The site on this target, a DUF2284 domain-containing protein from Bacillota, poses a problem of mixed chemistry. Aromatic and aliphatic side chains lie among charged groups and loop backbone, so a minibinder must cover greasy surface without stranding polar atoms.

Target: MNGKELIKLALDLGFADAAVIHTEDLVFVPNFRALCEENLCGKYGVNYACPPDCGTVAQMREKVLHWRQALVLQTMWDIDDPLDQAQIKPVKSQHNQLTRQLIDKAGEPGLMIGASGCSLCNPCAVTEEQPCRFPKLQYSCMSAYCIFVKDMAERCHMDYDCAPGITAFFSMYCFDERTL

Starting binder: GDERIDEQAKEILQVIFSGNDPNSPELSEYFSPDEIERGLRVFLRVFAYDEEDEELAELLEELLEAEDPEEREELLEKIASEFFSFWVHFNTR

Computed backbone of the complex, before any changes:
């Protein structure tokens, strides 16, 4: 599928917005990794898709830049407290499920970047010192890639700061458009 | 070791914990003061010295020069609001 077809597919699936940019236009901020190292979200070292097991900042950037295009995907939700995990967690799961559905329907190789780190297993196999159970389905969040989401949203003409009571989530499908 | 970051962090934390920023009061319901300070210090280091967000970098430079208490309060509230948006999008994604 080309970029225009992927955007149409995303909107048909229920994403609030979708846009295609070049992966080279993404801004990576290596120092964001320090926020993961502070373990403020609680997933440092307990998820293969999060630091340190996901890789260095340079390795994560290379994974994205392997692909030429990024389909940026947005949902918007009525959430009155964007810090309340009871409200946020089900919504992030739904966003990631829509992203997976899009990628499956696209039927092409690519990279999924989720609105959260991988949630395929609870707990992640890393906590039991076992290999990842689904290495081909594992996905990392935007923060693990150190992607500057505000800049990305602005380039895509998407709302980053929403009205009170509205929360936006973002994911990405990195792909190569077919060439002859 | 960075006195600029240390001073800016302390001033912004006062705004966050005083409840003067309508977007900030909820951070303390979910995070300890130490966690908020650690995140804020990384945020300031990134945006005061890396040119990733020119508008935010300009707010941080204006804060260094502002002497009028009302102007300072307005700058601190804007920066705290930017930090809250950043925190939400970074920690809930």
């Amino acid at each position: 599928m080309n970029g225009k077809e992927l955007i149409k597919l995303a909107l048909d699936l229920g994403f609030a917005d979708a846009a295609v940019i070049h992966t080279e236009d993404l801004v990576f901020v290596p120092n964001f990794r320090a926020l993961c190292e502070e373990n403020l979200c609680g997933k440092y070292g307990v998820n293969y898709a999060c630091p340190p097991d996901c890789g260095t900042v340079a390795q994560m950037r290379e994974k994205v830049l392997h692909w030429r295009q990024a389909l940026v995907l947005q949902t918007m939700w009525d959430i009155d407290d964007p810090l309340d995990q009871a409200q946020i967690k089900p919504v992030k799961s739904q966003h990631n499920q829509l992203t997976r559905q899009l990628i499956d329907k696209a039927g092409e190789p690519g990279l999924m970047i989720g609105a959260s780190g991988c949630s395929l297993c609870n707990p992640c196999a890393v906590t039991e010192e076992q290999p990842c159970r689904f290495p081909k389905l594992q996905y990392s969040c935007m923060s693990a890639y150190c992607i500057f989401v505000k800049d990305m949203a602005e380039r895509c003409h998407m709302d980053y700061d929403c009205a009170p009571g509205i929360t936006a989530f973002f994911s990405m499908y990195c792909f190569d458009e077919r060439t002859l | 070791g960075d006195e600029r970051i240390d001073e800016q962090a302390k001033e912004i934390l006062q705004v966050i914990f005083s409840g003067n920023d309508p977007n900030s009061p909820e951070l303390s319901e979910y995070f300890s003061p130490d966690e908020i300070e650690r995140g804020l210090r990384v945020f300031l280091r990134v945006f005061a010295y890396d040119e990733e967000d020119e508008e935010l970098a300009e707010l941080l430079e204006e804060l260094l020069e502002a002497e009028d208490p009302e102007e300072r309060e307005e700058l601190l509230e804007k920066i705290a609001s930017e930090f809250f948006s950043f925190w939400v999008h970074f920690n809930t994604r």

All complexes here are models, and all outcomes are computed from them rather than measured. Mutations are always in the binder and are made on the reference, the best design so far, beginning with the starting binder.

Problem 1. What follows from glutamine in place of Glu35, asparagine in place of Asp50, leucine in place of Val88 and proline in place of Arg93?

Solution. The variant is a better predicted binder and becomes the reference. Leu88 reaches target Leu83 as well as Pro82. Residue 93 leaves target Val149 for Cys41, Lys43 and Gln85, and its backbone hydrogen-bonds to target Lys92. Gln35 still touches target Leu40, while Asn50 loses a bond to target Asn31. Added packing may explain the gain, but no single mutation can be credited.

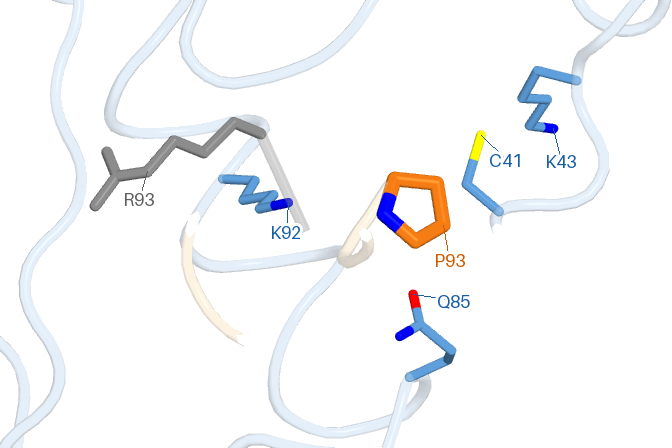
Proline in place of Arg93 near target Cys41, Lys43, Gln85 and Lys92, with the old side chain gray (overlaid on the new pose), the new one orange and the target blue. These views use one predicted model apiece and draw its polar contacts as dashes; the text counts only contacts that most of the models share.

Problem 2. What about phenylalanine in place of Tyr30, tyrosine in place of Phe31, isoleucine in place of Arg38 and glutamine in place of Glu52?

Solution. This is a far poorer predicted binder, so the reference stays. Phe30 cannot hydrogen-bond to target Asp81, Ile38 gives up a salt bridge and hydrogen bond to target Glu38, and Gln52 loses target Val29. Tyr31 remains marginal. Depriving two acidic groups of partners is a likely cost.

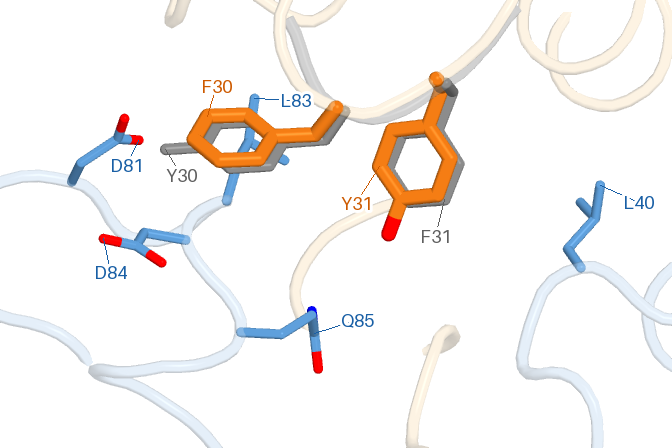
Phenylalanine in place of Tyr30 and tyrosine in place of Phe31, near target Asp81, Leu83 and Gln85.

Problem 3. How does the binder fare with tyrosine in place of Phe84, arginine in place of His89, and valine in place of both Thr92 and Pro93?

Solution. It is a much poorer predicted binder and is dropped. The old residues met target Leu83, Tyr160, Phe170, Lys92 and Cys41, among others. The variant cannot be placed reliably, so its contacts offer no explanation.

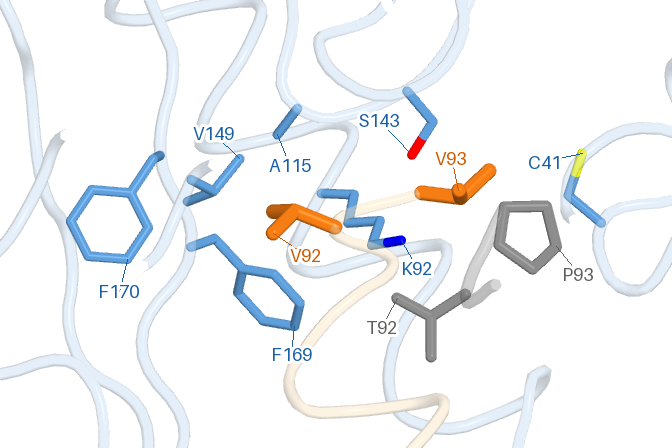
Valine in place of Thr92 and Pro93, with target Cys41, Lys92 and Val149.

Problem 4. What does phenylalanine in place of Tyr30 do alone?

Solution. A poorer predicted binder results, and Tyr30 stays. The ring still lies against target Asp81, Leu83 and Asp84, but the hydrogen bond to Asp81 is gone. The hydroxyl therefore seems valuable, presumably as a donor to that carboxylate.

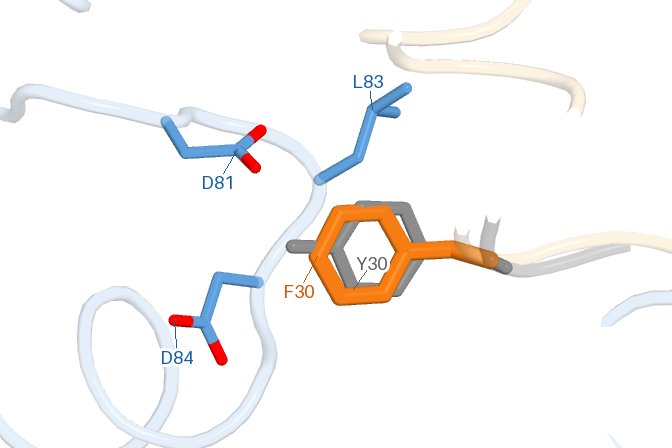
Phenylalanine in place of Tyr30, beside target Asp81, Leu83 and Asp84.

Problem 5. What comes of leucine in place of Val42, alanine in place of Glu65, arginine in place of His89 and serine in place of Thr92?

Solution. The variant is a far poorer predicted binder and is set aside. Arg89 keeps target Tyr160 but loses Phe170, and Ser92 bonds to target Lys92 without packing against it. Leu42 adds target Glu38, and position 65 lies off the interface. Binder Phe90 also loses its backbone bond to target Ser143, suggesting that the last helix sits less snugly.

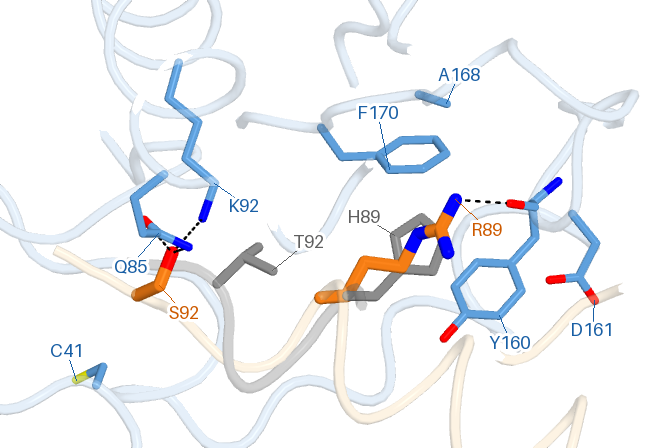
Arginine in place of His89 and serine in place of Thr92, near target Lys92, Tyr160 and Phe170.

Problem 6. What happens with histidine in place of Phe90?

Solution. This gives a better predicted binder, the new reference. Phenylalanine touched target Phe32, Leu35, Cys36 and Ser143. Histidine keeps Phe32 and the backbone bond to Ser143, shifts toward target Phe148 and Val149, and adds hydrogen bonds to Ser143 and the Val149 backbone. Imidazole probably suits this spot because it offers both a flat face and polar nitrogens.

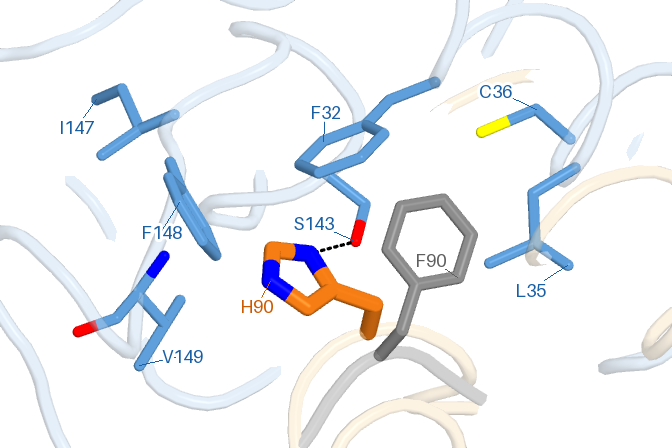
Histidine in place of Phe90, among target Phe32, Ser143, Phe148 and Val149.

Problem 7. What is the effect of tyrosine in place of Phe47, aspartate in place of Glu52, phenylalanine in place of Asp53 and alanine in place of Leu88?

Solution. The result, a much poorer predicted binder, is discarded. Tyr47 leaves target Phe32 and Phe148, and Ala88 no longer reaches target Leu83. Phe53 takes over target Val29 and Phe148 from the shortened residue 52, but forfeits the salt bridge to target Lys150. Any of these losses could contribute.

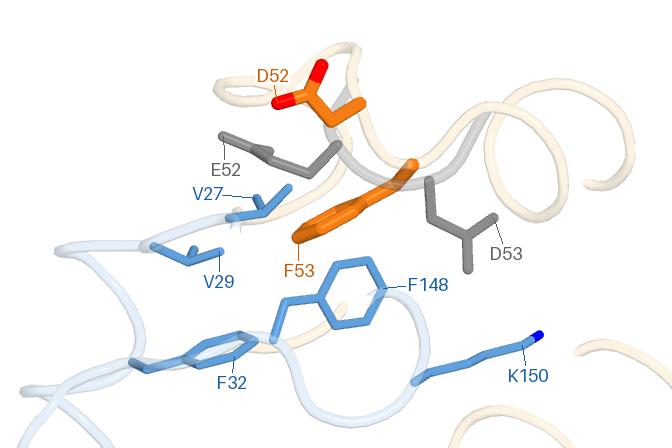
Aspartate in place of Glu52 and phenylalanine in place of Asp53, near target Val29, Phe148 and Lys150.

Problem 8. How does phenylalanine in place of Leu88 compare?

Solution. It makes a poorer predicted binder, so leucine remains. The ring trades target Leu83 for Ile88, Cys162, Thr167 and Phe169, while binder Ser85 loses its bonds to target Tyr160 and Asp161, and binder Trp87 leaves target Leu40. The extra bulk may gain contacts at its neighbors' expense.

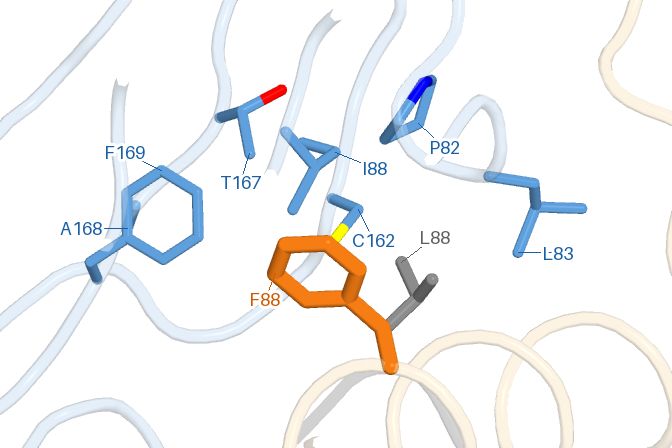
Phenylalanine in place of Leu88, with target Pro82, Leu83, Ile88 and Phe169.

Problem 9. What about glycine in place of Asp53, histidine in place of Glu82, glutamine in place of His89 and tyrosine in place of Pro93?

Solution. The reference is retained over this far poorer predicted binder. Both acids that paired with target Lys150 are removed, as is the ring that lay against target Tyr160 and Phe170. With no dependable modelled arrangement, the cause remains uncertain.

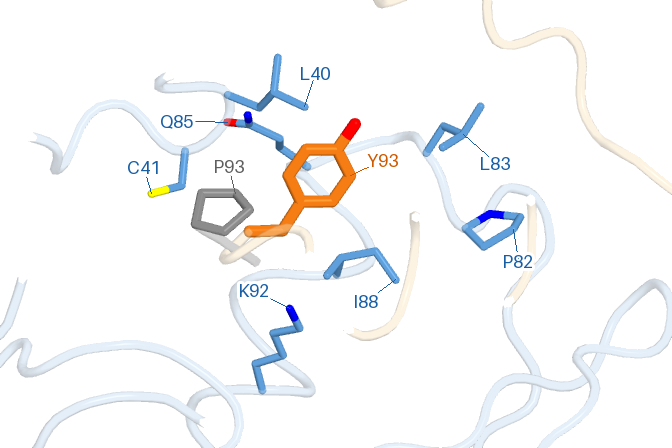
Tyrosine in place of Pro93, with target Cys41, Gln85 and Lys92.

Problem 10. What follows from isoleucine in place of Glu26 and tyrosine in place of Phe47?

Solution. The pair yields a much poorer predicted binder and is not kept. Ile26 settles against target Leu83, but Tyr47 loses target Phe32, and binder His90 loses target Phe148 and its bond to the Val149 backbone. Both Tyr47 variants share these losses, hinting that a hydroxyl disturbs this aromatic cluster, though neither tests it alone.

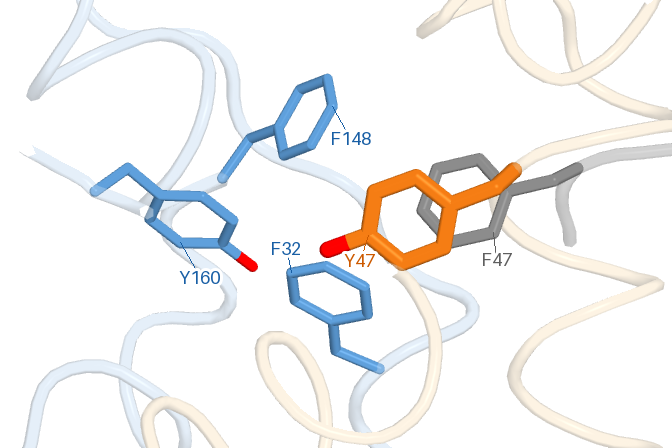
Tyrosine in place of Phe47, near target Phe32, Phe148 and Tyr160.

Problem 11. What does leucine in place of Glu82 do?

Solution. The variant is a poorer predicted binder, and Glu82 stays. Glutamate paired with target Lys150, which leucine only grazes. That salt bridge apparently outweighs repulsion from nearby target Asp161, and a new bridge from binder Glu55 does not seem to compensate.

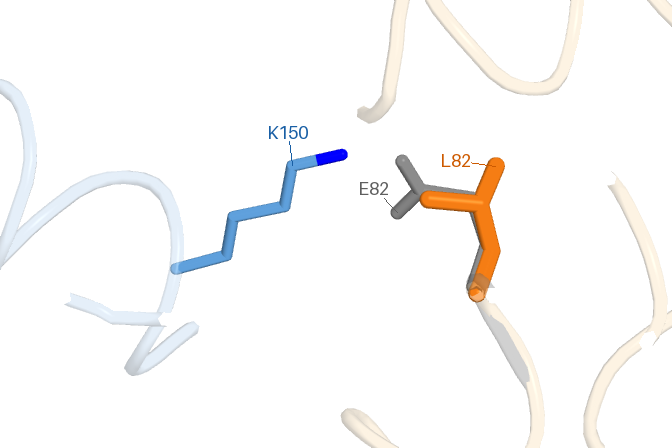
Leucine in place of Glu82, beside target Lys150.

Problem 12. What comes of isoleucine in place of both Val46 and Asn91?

Solution. A better predicted binder emerges and takes over as the reference. Ile46 meets target Asn31 and Phe32, as valine did. Residue 91 gives up target Cys41, including a hydrogen bond to its backbone, and now lies against target Leu35 as well as Leu40. Closer nonpolar packing is a plausible reason, though either mutation could supply it.

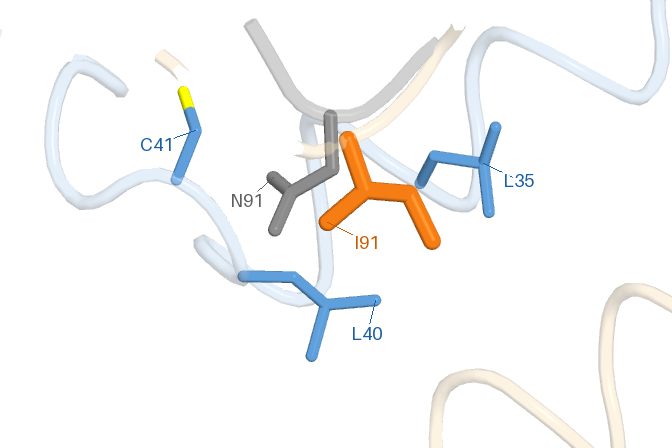
Isoleucine in place of Asn91, near target Leu35, Leu40 and Cys41.

Problem 13. What happens with tyrosine in place of Pro25, isoleucine in place of Leu27, tryptophan in place of Phe84 and glycine in place of Pro93?

Solution. This is a poorer predicted binder and goes no further. Trp84 keeps target Leu83, but Ile27 hardly reaches it, Tyr25 leaves target Pro82, and binder Tyr30 loses target Asp81. Gly93 swaps proline's contacts for a backbone bond to target Gly117. Loosening of the binder's loop may be part of the cost.

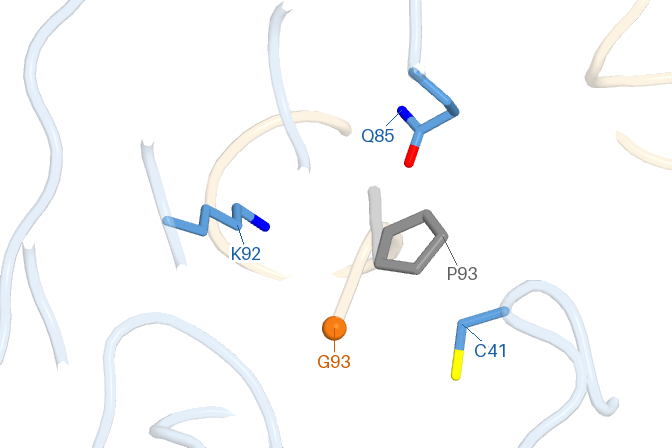
Glycine in place of Pro93, with target Cys41, Gln85 and Lys92.

Problem 14. How does tyrosine in place of Phe84 fare alone?

Solution. It is a comparable predicted binder, and the reference is unchanged. Either ring rests on target Leu83, and the hydroxyl finds no target partner. This mutation is thus unlikely to explain the result of Problem 3 by itself.

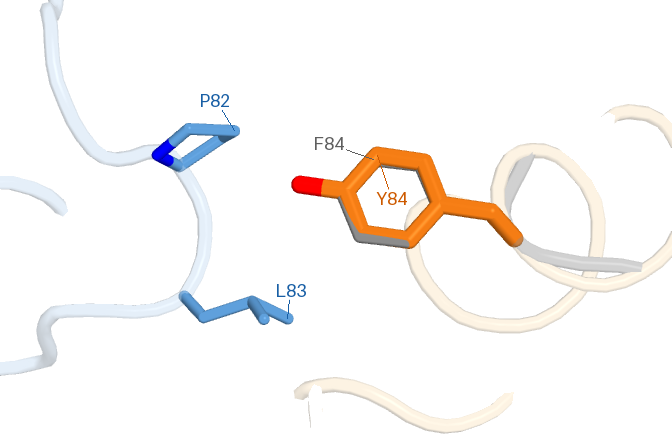
Tyrosine in place of Phe84, beside target Pro82 and Leu83.

Problem 15. What about lysine in place of Tyr30, threonine in place of Ile46, tyrosine in place of His89 and alanine in place of Pro93?

Solution. Together they make a poorer predicted binder, which is passed over. Lys30 exchanges the hydrogen bond to target Asp81 for a salt bridge, and Tyr89 preserves histidine's contacts. Thr46 loses target Asn31, and Ala93 loses target Gln85. Thinner packing may be responsible.

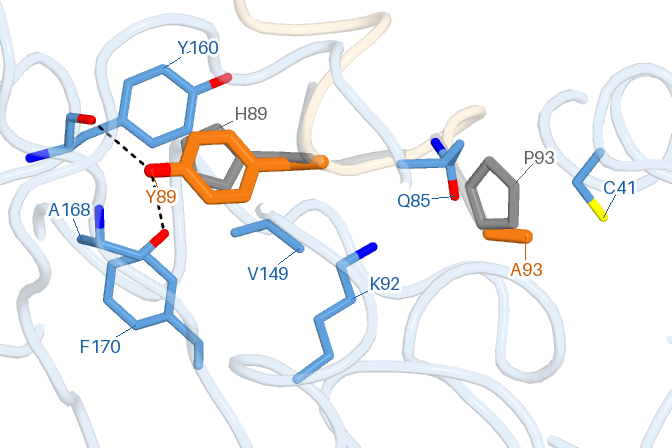
Tyrosine in place of His89 and alanine in place of Pro93, near target Cys41, Gln85, Tyr160 and Phe170.

Problem 16. What results from leucine in place of Phe86, His90 and Thr92, with tyrosine in place of Leu88?

Solution. The variant is a far poorer predicted binder and is rejected. Leu86 loses target Phe32 and Leu35, and Leu90 cannot make histidine's side-chain hydrogen bonds. Tyr88 turns from target Leu83 toward Thr167 and Phe169, while Leu92 picks up Leu83. Generic hydrophobic bulk seems a weak substitute for matched shape and polarity.

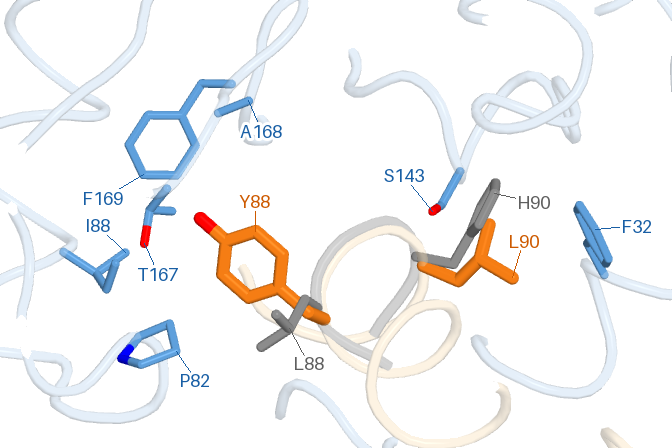
Leucine in place of His90 and tyrosine in place of Leu88, with target Phe32, Pro82, Ser143 and Phe169.

Problem 17. What follows from phenylalanine in place of Tyr30, leucine in place of Phe84, serine in place of Phe86 and aspartate in place of Leu88?

Solution. This much poorer predicted binder leaves the reference standing. No trustworthy placement emerges, so the explanation is tentative: the donor to target Asp81 is gone, and polar groups replace side chains that covered target Phe32, Leu35, Pro82 and Leu83.

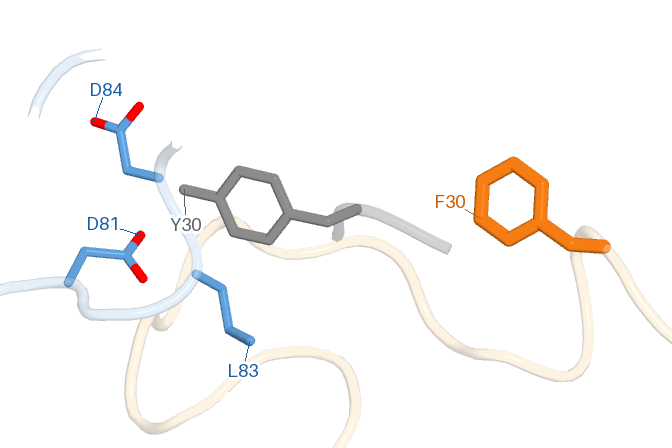
Phenylalanine in place of Tyr30, overlaid on the earlier design's pose, near target Asp81, Leu83 and Asp84.

The best design overall is the variant from Problem 12, a far better predicted binder than the start, with a confidently modelled interface. It carries forward Gln35, Ile46, Asn50, Leu88, His90, Ile91 and Pro93.

Final binder: GDERIDEQAKEILQVIFSGNDPNSPELSEYFSPDQIERGLRVFLRIFAYNEEDEELAELLEELLEAEDPEEREELLEKIASEFFSFWLHHITP

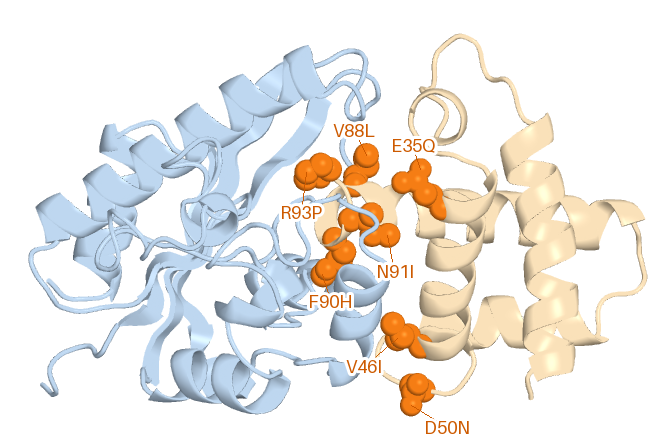
The final complex, with the target pale blue, the binder pale orange and side chains that differ from the start as orange spheres.

The predictions favor a nonpolar interface with well-placed polar partners. Single mutations support histidine at binder position 90 for target Ser143 and the Val149 backbone, tyrosine at 30 for target Asp81, glutamate at 82 for target Lys150, and leucine rather than phenylalanine at 88 against target Pro82 and Leu83. Position 84 accepts phenylalanine or tyrosine.

Combined mutations suggest, less firmly, keeping binder Ile46, Phe47 and Phe86 around target Phe32, Ile91 against target Leu35 and Leu40, a ring at 89 against target Tyr160 and Phe170, and Pro93 beside target Cys41. They also favor binder Arg38 and Asp53 opposite target Glu38 and Lys150. The models argue against stripping these polar partners, adding a hydroxyl at binder position 47, or crowding position 88 with an aromatic ring.